Mutating a nanobody against a DUF6968 domain-containing protein

Our target is a DUF6968 domain-containing protein: MQADRLGKPLFTRTYHYGDGRKLVVRIWNPNKTQAPMFCWYQMGDGSLQRVPGVDPLGALFTAMRAIEMHLSYIRKNTDKELHWKGALPEGELGLPTFYPNDEKKD

The starting nanobody, numbered sequentially along its chain: EVQLVESGGGLVQAGGSLRLSCVASGINISGLGLAWYRQPPGNERDWVATILGRLIFYADSVKGRFTVSRDNAKNTLYLQMNSLEPEDTATYYCWDQFNEIWGQGTLVTVSS

All the structures and binding outcomes here are computed from modeled interfaces, and none is measured.

1. We begin with R54→F in the binder's CDR2, and F98→N and E100→F in CDR3. R54 rests on target Y99, F98 covers the target's helical M69, H70 and Y73, and E100 lies against target G46 and S47, hydrogen-bonding to the latter. Predicted binding is much weaker than at the start. No reliable pose emerges; losing a ring and a polar anchor together may be too much.

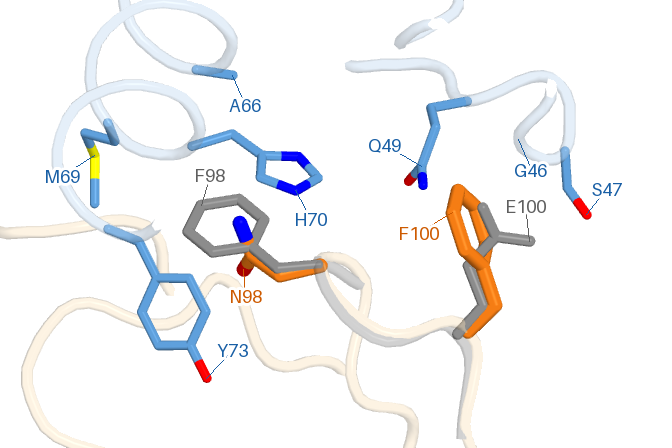
F98→N and E100→F, overlaid on the earlier pose near target S47, M69, H70 and Y73, with old side chains gray, new ones orange and target residues blue. Throughout, dashed lines are the polar contacts of just the one model drawn; the text goes by what most predictions agree on, which may be fewer bonds.

2. Next come L55→Y and F98→Y, at residues touching target Y99 and the M69 helix respectively. Predicted affinity is about the same, so the starting design remains the current lead. The pose shifts: Y55 meets and hydrogen-bonds to target R65, while Y98 keeps H70 and Y73 but leaves M69. Binder Q97 loses its backbone bond to target Q49. Gains and losses may cancel.

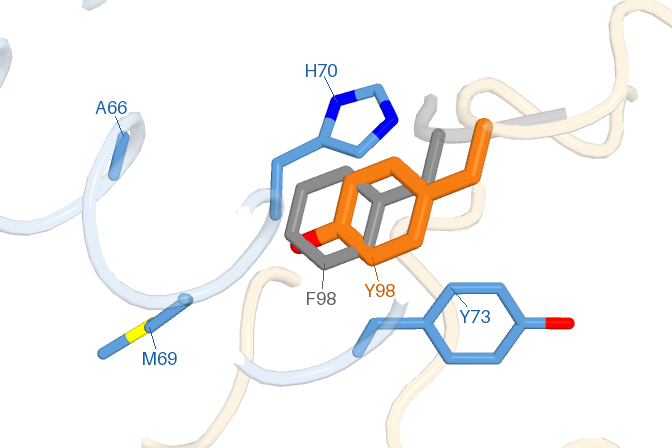
F98→Y beside target M69, H70 and Y73.

3. Now take I27→V in CDR1, with R54→Y and F57→I. I27 grazes target Y73, R54 leans on Y99, and F57 contacts P52 and T62. The predicted effect is positive, and this becomes the current lead. V27 settles against target Y73, Y54 just reaches D102, and I57 keeps P52, while binder L55 leaves Y99. Snugger packing on Y73 may help, though no mutation is isolated.

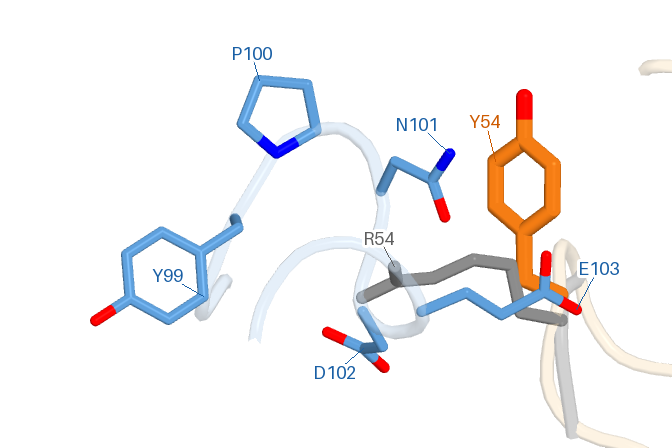
R54→Y near target Y99 and D102.

4. This mutant combines I57→L, F98→M and N99→F. I57 touches target P52, F98 sits on the helix, and N99 both contacts and hydrogen-bonds to target Y73. It scores far below the current lead. The model finds no convincing placement. Phenylalanine cannot replace the asparagine's side-chain hydrogen bond and methionine has no ring, so either could contribute.

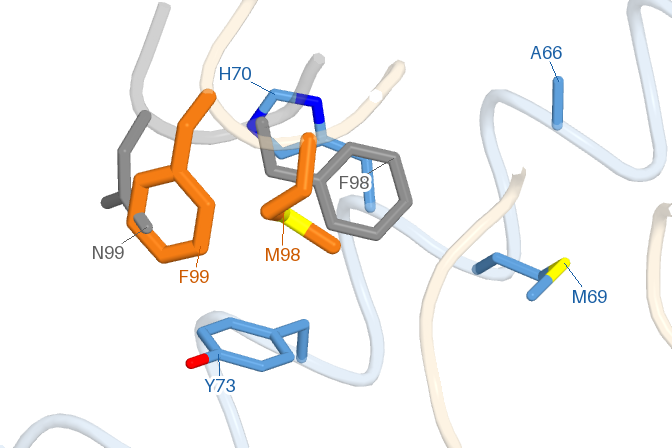
F98→M and N99→F beside target M69, H70 and Y73.

5. Consider G31→E in CDR1 and Y54→T. The old residues only brush the target, at Y73 and D102 respectively. Predicted affinity is higher, and we carry both forward. E31 lies along target Y73 and K76, forms a salt bridge with K76 and hydrogen-bonds to N77. T54 rests against D102, while binder E100 loses part of its hold on target S47. Pairing an acid with that lysine is an attractive explanation, but the threonine may share the credit.

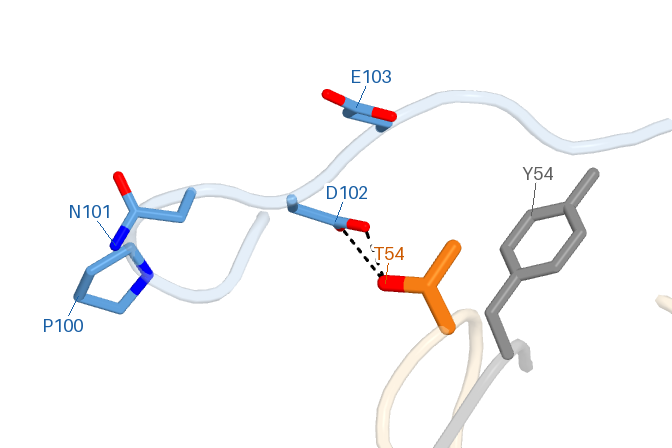
Y54→T near target P100, N101 and D102.

6. With Q97→Y, we replace a CDR3 glutamine that hydrogen-bonds to target Y41 and the backbone of R50. Predicted binding is stronger, making this the current lead. Y97 packs against target V51 and makes a backbone hydrogen bond to Q49. Binder E100 gives up a bond to Q49 and recovers its hold on S47. Covering the hydrophobic valine on this strand seems worth more than the glutamine's polar contacts.

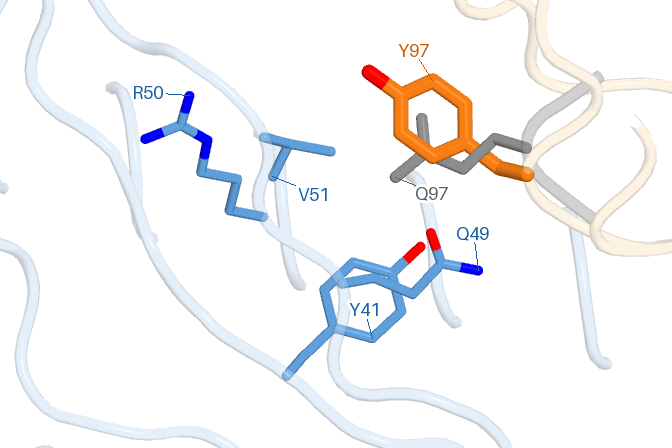
Q97→Y among target Y41, Q49, R50 and V51.

7. What about T54→H? In the current lead's model, the threonine only skims target Y99 and D102. Predicted affinity is essentially unchanged, and we keep threonine. The histidine makes just a glancing contact with target E103, suggesting that this position lies at the rim and contributes little.

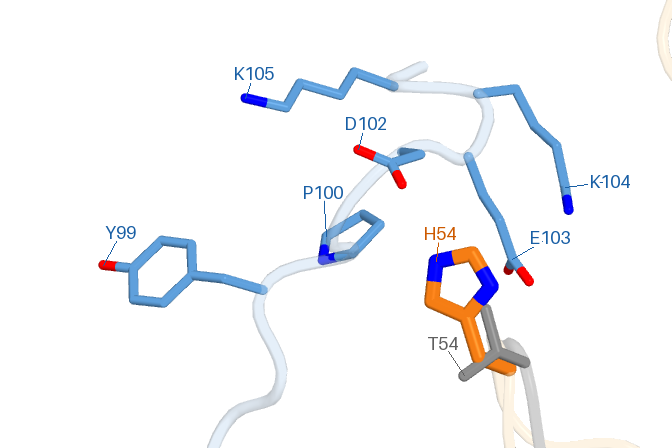
T54→H near target Y99, D102 and E103.

8. Here we pair L52→F in CDR2 with F98→L. L52 nestles against target A66 and M69, and F98 covers M69, H70 and Y73. Predicted binding is far weaker. There is no dependable pose to inspect. The swap preserves overall composition, so the helix probably needs particular shapes in particular places.

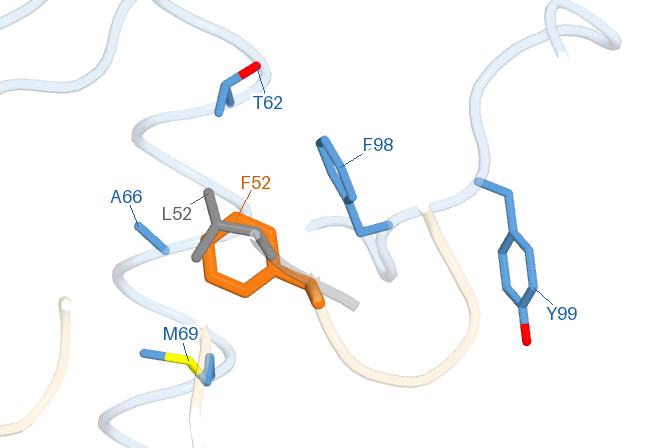
L52→F near target T62, A66 and M69.

9. We turn to L55→S, Y97→Q and E100→H. L55 now touches target T62, Y97 engages Q49 and V51, and E100 hydrogen-bonds to S47. The predicted effect is strongly negative. The complex cannot be modeled with confidence. Undoing the tyrosine from mutant 6 probably costs something, but we cannot apportion the rest.

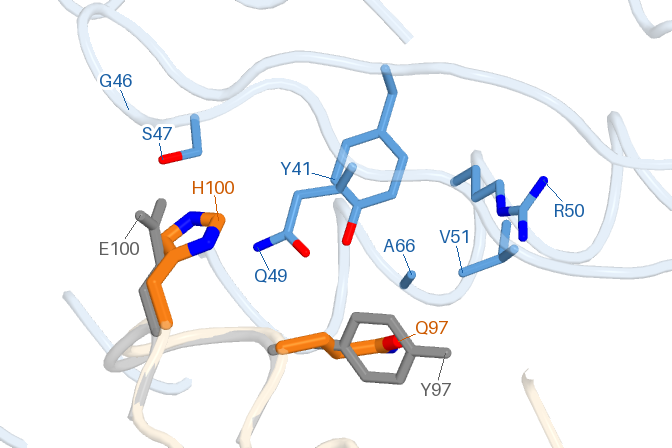
Y97→Q and E100→H, overlaid on the earlier pose near target S47, Q49 and V51.

10. Next, E31→N accompanies Y97→Q. E31 engages target Y73, K76 and N77, while Y97 meets Q49 and V51. This mutant scores well below the current lead. Shorter and uncharged, N31 barely reaches target M69 and K76. Q97 hydrogen-bonds to Y41, Q49 and R50 but leaves V51, and binder E100 trades part of its S47 contact for Q49. The drop is larger than the gain in mutant 6, suggesting that the loss of E31's contacts matters too.

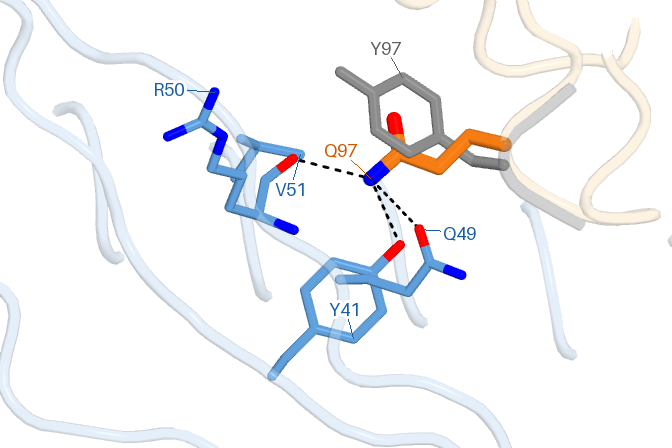
Y97→Q among target Y41, Q49, R50 and V51.

11. L52→H changes the leucine lying against target A66 and M69. Predicted affinity is much lower. The histidine leaves both for the target's own F98, and binder Y97 loses its backbone bond to target Q49. A rigid, polar ring appears ill suited to this hydrophobic spot.

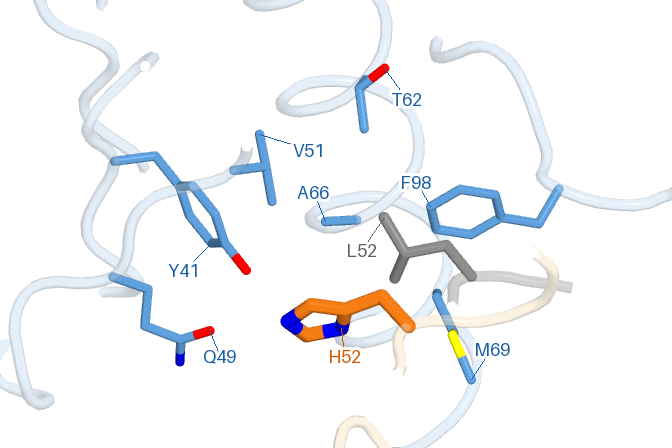
L52→H near target A66, M69 and F98.

12. L52→M replaces that same leucine on target A66 and M69. The mutant scores about level with the current lead, which stays. Methionine keeps both contacts and adds target R65. Being flexible and nonpolar, it can presumably fit where leucine does, as histidine cannot.

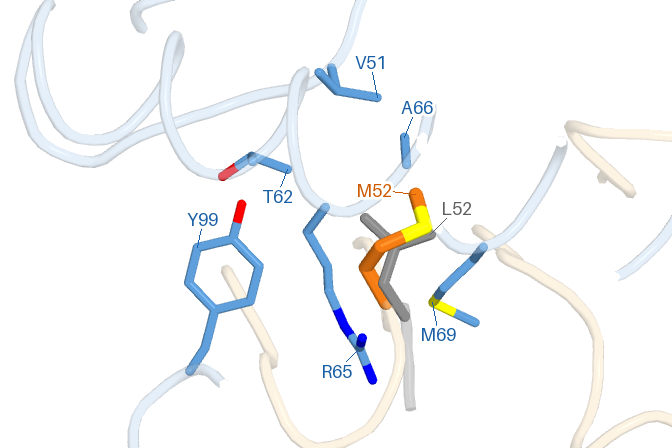
L52→M beside target R65, A66 and M69.

13. Now we try F98→S, at the binder residue spanning target M69, H70 and Y73. Predicted binding is much weaker, and no trustworthy pose remains. This single mutation isolates the phenylalanine's importance: a small polar side chain probably leaves that stretch of helix uncovered.

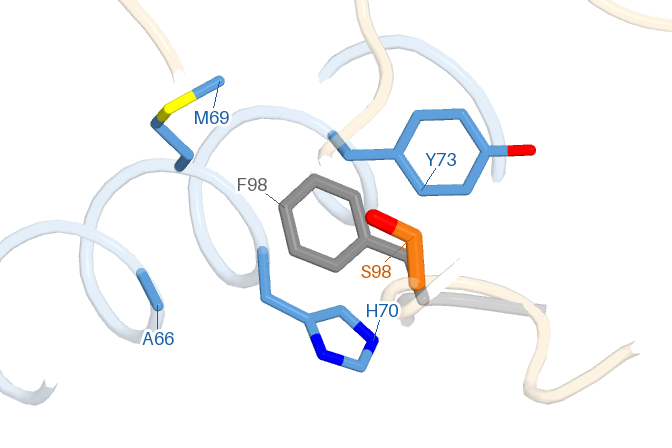
F98→S, overlaid on the earlier pose beside target M69, H70 and Y73.

14. Take L52→G, I57→V and Y97→W together. The old residues contact target A66 and M69, P52, and Q49 and V51, respectively. The predicted effect is large and negative. Without a credible pose we can only speculate: glycine removes the packing at 52, and tryptophan may crowd the strand.

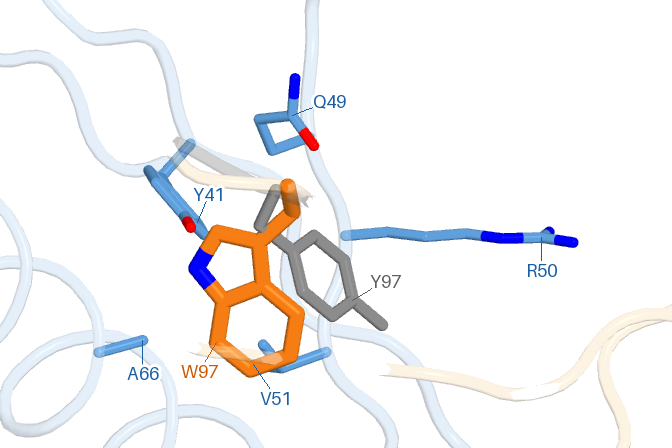
Y97→W near target Y41, Q49 and V51.

15. This mutant carries L32→A in CDR1 and G53→M in CDR2. L32 leans on target Y73, and G53 grazes M69. Predicted affinity is far lower. M53 gains contacts with target M69, Y99 and P100, but A32 leaves Y73 and only brushes M69. Binder E31 also loses Y73 and its bond to N77. The added packing apparently cannot repay a loosened CDR1, or the methionine itself may displace that loop.

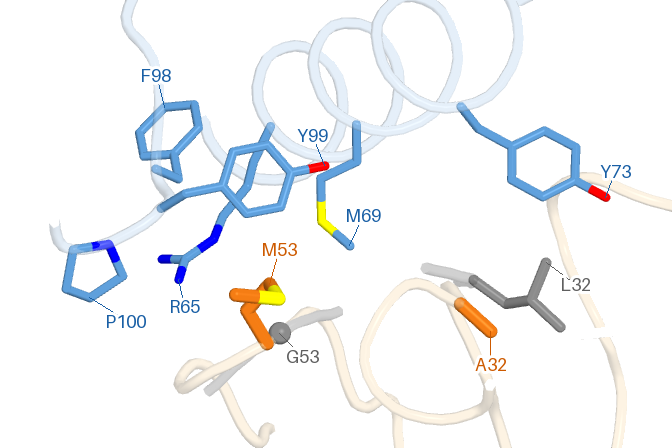
G53→M and L32→A near target M69, Y73, Y99 and P100.

16. F98→A again changes the ring covering target M69, H70 and Y73. It scores far below the current lead, and its pose is unresolved. Since alanine fares like serine, the likely problem is the missing ring surface more than serine's polarity.

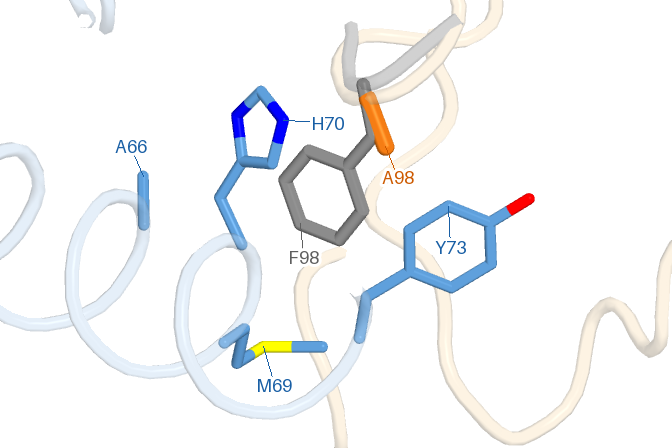
F98→A, overlaid on the earlier pose beside target M69, H70 and Y73.

The best design overall is mutant 6, which differs from the start by I27→V, G31→E, R54→T, F57→I and Q97→Y. Its interface is modeled confidently, and its predicted binding is far stronger than the starting nanobody's.

Its sequence is: EVQLVESGGGLVQAGGSLRLSCVASGVNISELGLAWYRQPPGNERDWVATILGTLIIYADSVKGRFTVSRDNAKNTLYLQMNSLEPEDTATYYCWDYFNEIWGQGTLVTVSS

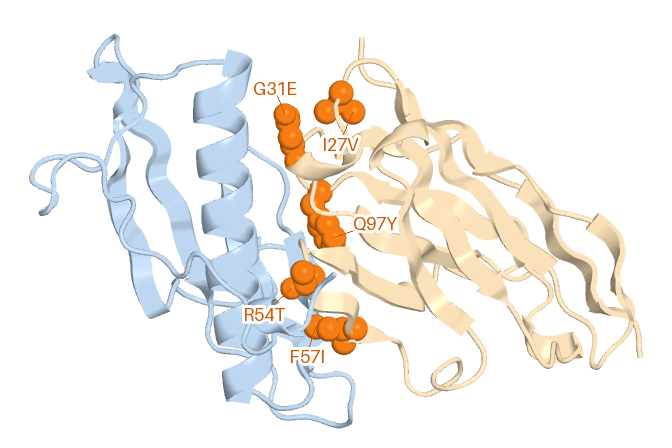
The final complex, with the target pale blue, the binder pale orange and side chains that differ from the start as orange spheres.

So what does this target want? Along its helix, the predictions favor an aromatic ring at binder 98, with phenylalanine retained and tyrosine tolerated in one paired mutant. At binder 52 they favor leucine or methionine against target A66 and M69. Binder V27, L32 and N99 gather around target Y73, and an acidic E31 reaches K76 and N77, though these positions are tested only in combinations.

On the target's strands, the predictions prefer tyrosine to glutamine at binder 97, covering V51. Binder W47, T50 and I57 surround target P52, W95 hydrogen-bonds to Q49, and E100 holds the neighboring loop at S47. Binder 54 looks comparatively free.

The clearest things to avoid are a small residue at 98 and histidine at 52. The predictions also caution against giving up the charge at 31 or the packing around target Y73, even for new contacts elsewhere.